Interviewer: The target is ATP synthase subunit delta, with this sequence: MKLDKYTVGKRYGKALFELAVEKNQAEAIYQELLTLREVYHQVPGIGDILSDDRLEPYEKDSIMEKLVTGFSEMMQNFLRVVYEYRRMYDLLLMIDEYERRYDEHQGLILGSVTTAIPLSKEQHQAMEEKAAQLLGYEQAHLVNLIDPSIVGGVVIEANHQVIDGSIRKQLEHMQQKLLK
The starting design is a 76-residue minibinder: MVKLELKELTEIGKDKYRAKFKIYVDEDNYYEVDIDEGEDIEAFEDKLSDDEYDSLLYQFFRAILKGVEKERKKKQ
Where do the two meet?

Designer: On a helical face of the target. One part is mixed in charge: R11, K14, E18, E22, K23 and R87. Another is greasier: Y12, A15, L19, N77, F78, V81 and Y85, with E73 and M74 at one edge. The binder answers mostly with its second helix. Its F61 sits among the target's Y12, A15, F78 and V81, while binder residues D50, D54 and R62 pair with target residues of opposite charge. Everything here, structures and binding effects alike, comes from computation; none of it has been measured in a laboratory.

Interviewer: The starting design is the first parent, then. Round one is I35L, in a loop of the binder. If this mutation is made, is the result a stronger or weaker binder?

Designer: Weaker, by prediction, so the parent stays. I35 has no steady target contact to begin with, yet with L35 the model no longer settles on a reliable docked arrangement. Both side chains are greasy and similar in size, and the contacts don't explain the drop.

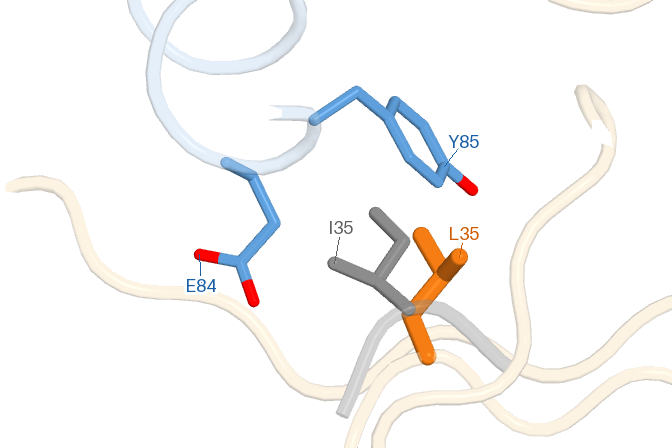
I35L, with the old side chain in gray, the new one in orange and the target's E84 and Y85 in blue, laid onto the earlier design's pose. In every panel, a dashed line is a polar contact in that particular model; the text goes by what most predictions agree on, which may be fewer bonds.

Interviewer: Round two is L65D, on the binder's second helix. True or false: it strengthens binding to the target.

Designer: True; predicted binding improves, and D65 joins the parent. L65 lies against the target's K23, E73 and M74. D65 gives up that greasy contact for a salt bridge with K23, though it also sits near E73, which is negative too. The gain probably comes from pairing opposite charges. It outweighs the loss of a backbone hydrogen bond from the binder's D50 to the target's R11.

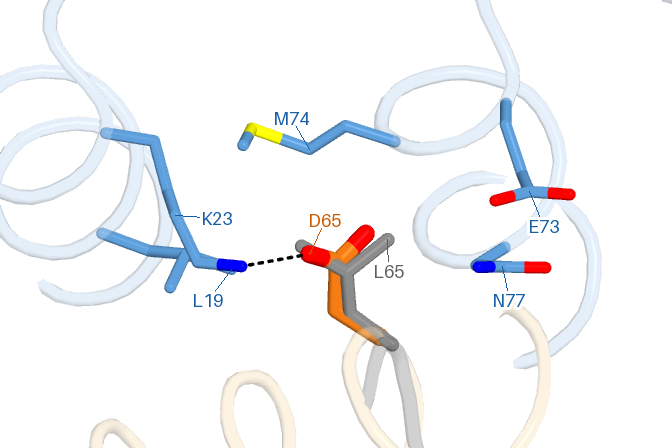
L65D, shown with the target's L19, K23, E73, M74 and N77.

Interviewer: Round three pairs K16R, on a strand, with I64T, on the second helix. How would you describe the impact on binding?

Designer: Negative, most likely, and by a large margin; the parent is unchanged. In the parent, K16 forms a salt bridge with the target's D61, and I64 rests against N77. With both mutations, the model finds no dependable pose. K16R keeps the positive charge, so the smaller, more polar T64 is the likelier culprit, but the round doesn't separate them.

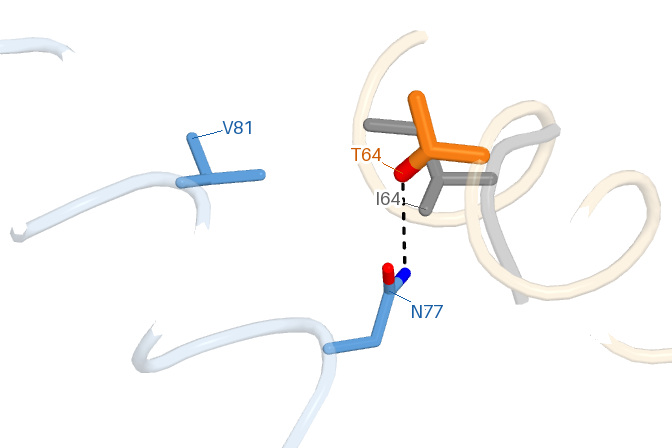
I64T, shown with the target's N77 and V81.

Interviewer: Round four combines D15G, in a loop, with E45F, on the first helix. Would swapping the parent for this variant improve the hit?

Designer: No, it's a predicted setback, and the parent stays. D15 pairs with the target's R80, and G15 has no side chain to do that. E45 has a salt bridge with R11, while F45 finds no steady partner. Two lost charge pairs plausibly explain the result, even though D50 regains its backbone hydrogen bond to R11. The share owed to each mutation is unknown.

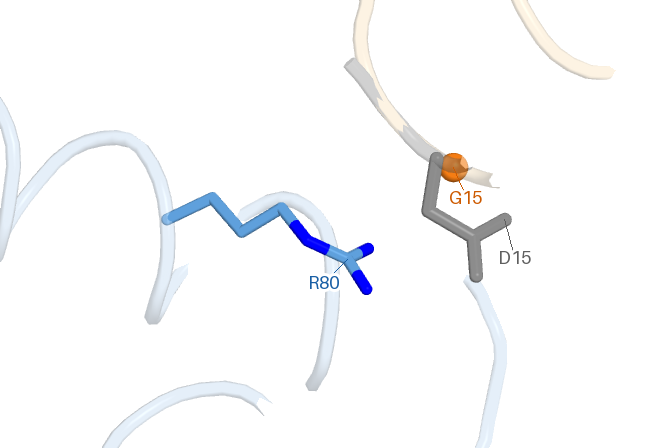
D15G, shown with the target's R80.

Interviewer: Round five is D50E with L57W, both on the second helix. What do you expect if they are applied together?

Designer: Roughly unchanged binding, so the parent is kept. E50 keeps the negative charge but loses most of D50's contact with the target's R11. W57 still covers R11 and Y12, and its larger ring system also reaches Y85. Elsewhere, E42 loses a hydrogen bond to Y12 and E45 loses its salt bridge with R11. Gains and losses may simply offset each other.

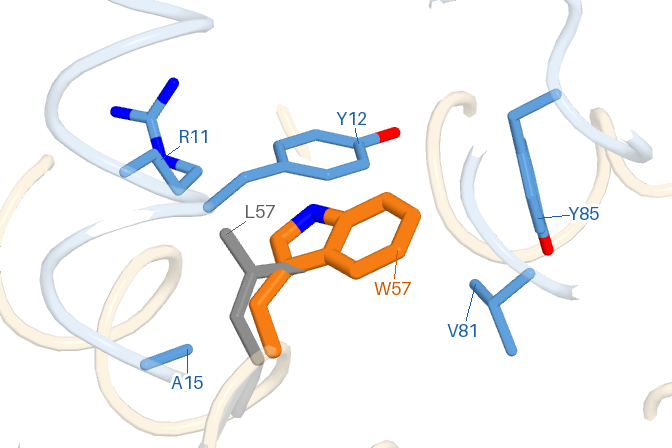
L57W, shown with the target's R11, Y12, A15, V81 and Y85.

Interviewer: Round six changes two neighbors on the second helix, I64S and D65I. Is that a stronger or weaker binder?

Designer: Much weaker, according to the prediction, and the parent holds. I64 touches the target's N77, and D65 pairs with K23. The variant gets no trustworthy pose. It puts a small polar side chain where a greasy one was and removes a charge that has a partner, so either change could hurt.

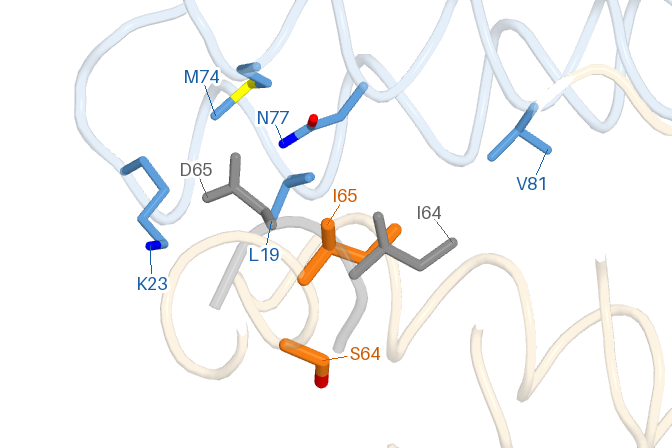
I64S and D65I, laid onto the earlier design's pose, with the target's L19, K23, M74, N77 and V81.

Interviewer: Round seven is F61Y with R62L, again side by side on the second helix. True or false: the pair strengthens binding.

Designer: False; predicted binding gets far weaker, and the parent remains. F61 is surrounded by the target's Y12, A15, F78 and V81, while R62 lies along L19 and forms a salt bridge with E22. With the pair in place, the docked arrangement can't be relied on. Y61 brings a polar hydroxyl to a mostly greasy pocket, and L62 can't pair with E22. Which matters more isn't resolved.

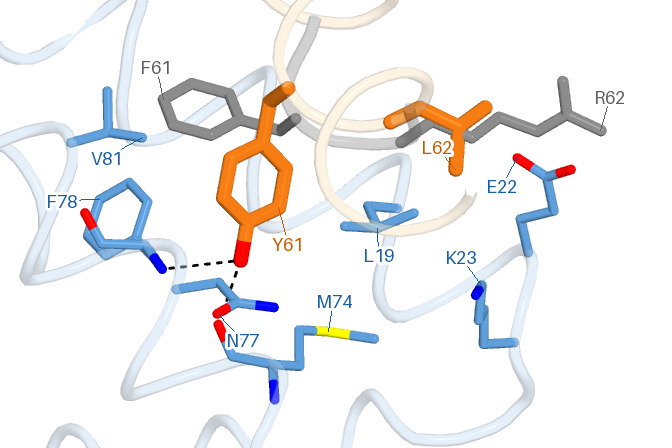
F61Y and R62L, shown with the target's L19, E22, K23, M74, N77, F78 and V81.

Interviewer: Round eight is G38Y alone, in a loop. What is its impact on binding?

Designer: Negligible, most likely, and the parent carries on. Neither G38 nor Y38 has a steady contact with the target. Even a large aromatic side chain adds little if it meets nothing, which fits the result.

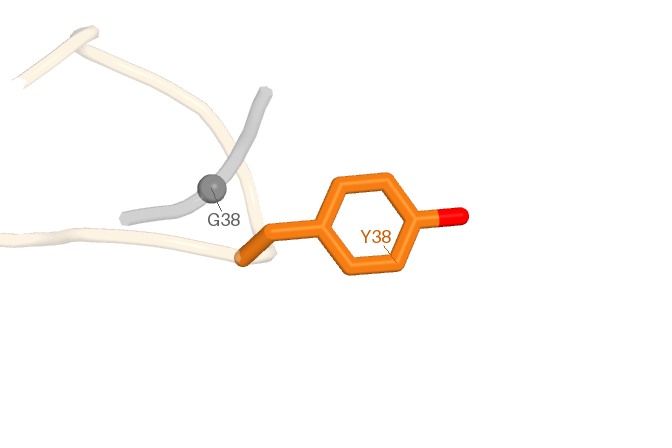
G38Y, with the old binder laid onto the new pose and no target residue close enough to draw.

Interviewer: Round nine is D40K, in the loop before the first helix, with K66D, on the second helix. Does swapping the parent for this variant improve the hit?

Designer: Yes, a predicted improvement, and both mutations enter the parent. K40 still lies against the target's Y85, as D40 does. K66 has no steady partner, but D66 forms a salt bridge with K23, the same lysine that D65 pairs with. That new charge pair is the clearest reason for the gain, though D40K isn't tested apart from it.

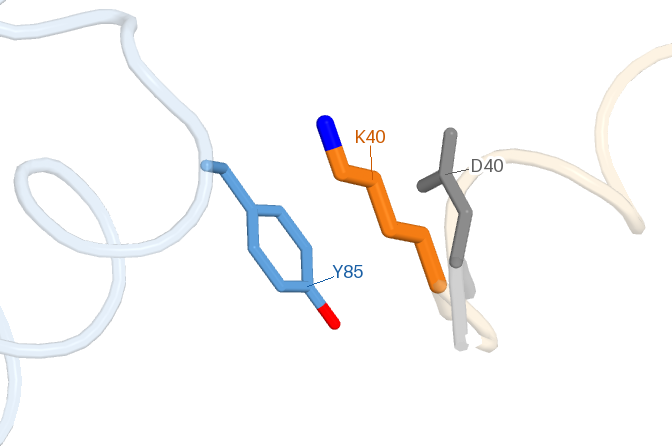
D40K, shown with the target's Y85.

Interviewer: Round ten is I41W, on the first helix, with D65S, on the second. What do you expect from them?

Designer: Much weaker binding, likely, so the parent stays. I41 lies on the target's Y85 and also bonds to it through its backbone. D65 has its salt bridge with K23, a hydrogen bond to N77 and contact with M74. The model can't place the variant with confidence. S65 has no charge to offer K23, and W41 is far bulkier than I41; either may contribute.

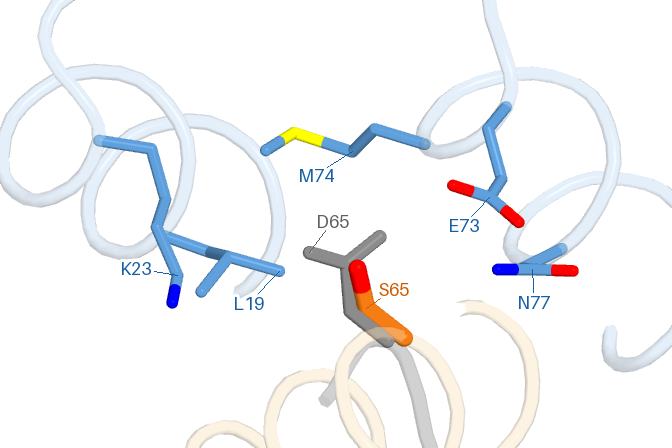
D65S, shown with the target's L19, K23, E73, M74 and N77.

Interviewer: Round eleven is E45I, on the first helix, with D66E, on the second. Stronger or weaker?

Designer: Far weaker, by prediction, and the parent is unchanged. E45 pairs with the target's R11 and touches L3; I45 loses both and only grazes M1. E66 keeps the salt bridge with K23 but comes close to the target's E22, which is also negative. Contacts from K40 and I41 to Y85 disappear too, as does D65's pairing with K23. Losing the charge at 45 probably hurts, but the pair can't be split.

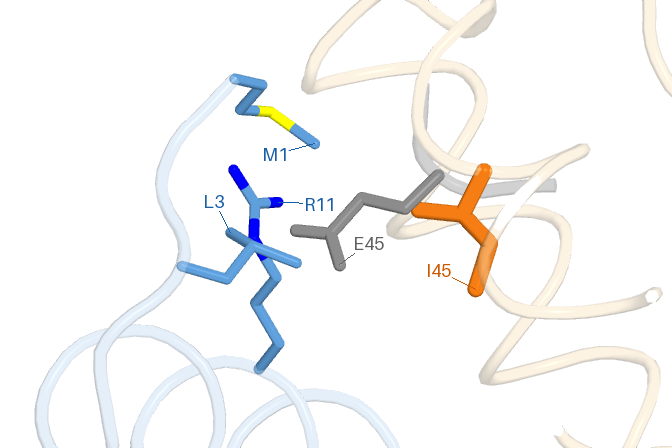
E45I, shown with the target's M1, L3 and R11.

Interviewer: Round twelve is S49N, in the loop before the second helix. True or false: it strengthens binding.

Designer: False; predicted binding is essentially unchanged, and the parent stays. Neither S49 nor N49 has a steady target contact, so a swap between two small polar side chains has little to act on.

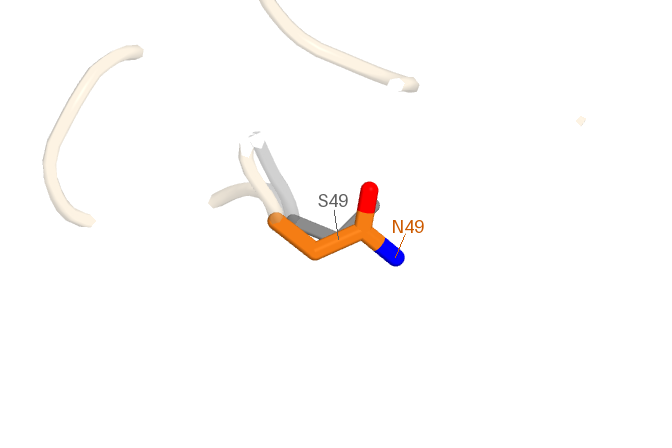
S49N, with no target residue close enough to draw.

Interviewer: Round thirteen is K40L, in the loop, with F61L, on the second helix. How do they affect binding?

Designer: Negatively, most likely, and the parent is kept. L40 hardly meets the target's Y85, where K40 rests against it. L61 still touches A15, F78 and V81 but loses Y12, plausibly because it is smaller than F61 and lacks the ring. I41's backbone hydrogen bond to Y85 goes as well. The blame can't be divided between the two.

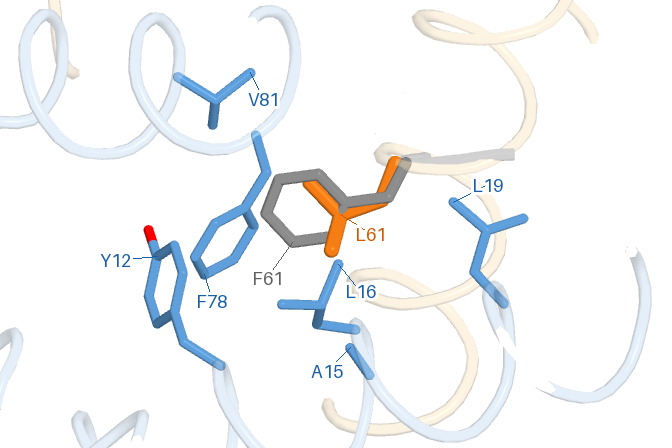
F61L, shown with the target's Y12, A15, L16, L19, F78 and V81.

Interviewer: Round fourteen is K40Y, with L57F on the second helix. Is this variant an improvement on the parent?

Designer: No, a predicted setback; the parent stays. Y40 has no steady contact, so K40's hold on the target's Y85 is lost. F57 keeps R11 and Y12 but drops A15, and D50 no longer lies against R11. The lost contacts fit the weaker prediction, without showing which mutation is responsible.

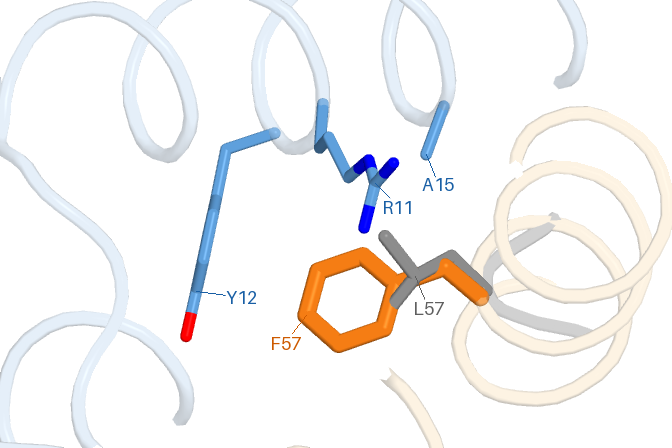
L57F, shown with the target's R11, Y12 and A15.

Interviewer: Round fifteen is Y58L with I64F, both on the second helix. What do you expect?

Designer: Stronger binding, probably, and both mutations join the parent. L58 still covers the target's E18 and L19 but gives up Y58's hydrogen bond to E22. F64 keeps N77 and adds V81, a greasy contact that its larger side chain may make possible. That gain could outweigh the lost hydrogen bond, though the two mutations are only seen together.

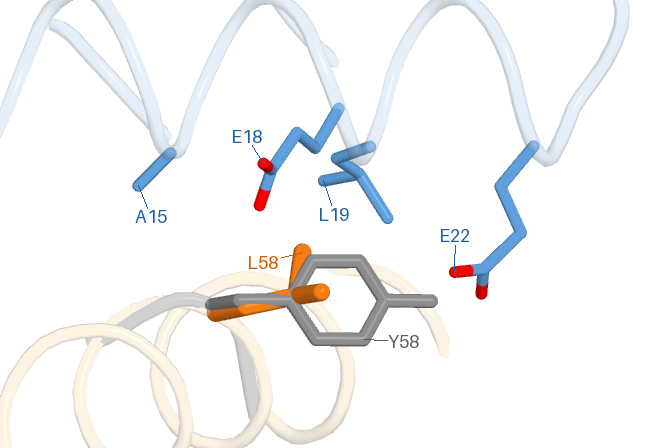
Y58L, shown with the target's A15, E18, L19 and E22.

Interviewer: Which design is the overall best?

Designer: The one from round fifteen. It carries D40K, Y58L, I64F, L65D and K66D, and it is predicted to bind far better than the starting design: MVKLELKELTEIGKDKYRAKFKIYVDEDNYYEVDIDEGEKIEAFEDKLSDDEYDSLLLQFFRAFDDGVEKERKKKQ

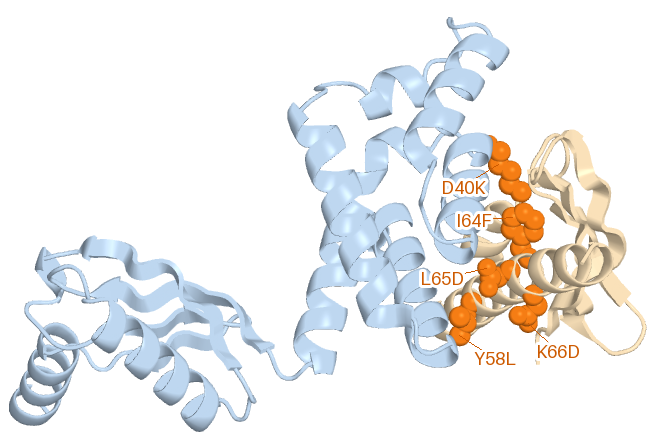
The whole final complex, with the target in pale blue, the binder in pale orange and the side chains that differ from the start as orange spheres.

Interviewer: So what does this target want from a binder?

Designer: The predictions favor a second helix that is greasy in the middle and charged around it. At 61, F fills the space between the target's Y12, A15, F78 and V81; Y and L both appear in weaker variants, though always with a partner mutation. At 64, a large greasy side chain looks best: F is in the final design, while T and S appear in variants that fail badly.

Position 65 has the cleanest evidence, because L65D improves the prediction on its own. A negative charge there meets the target's K23, and variants with I or S at 65 do much worse, again in pairs. D66 seems to support the same contact. R62 suits E22, and E45 and D50 suit R11, with E45 replaced only in weaker variants. At 57, L or W seems tolerable and F less so. K40 is the best choice seen beside Y85, ahead of L and Y.

What to avoid is removing a charge that has a partner, or putting small polar side chains where the helix meets N77 and V81. Positions 38 and 49 touch nothing, and the mutations tried there change little. Lack of contact isn't a guarantee, though: I35L weakens the prediction for reasons the contacts don't show.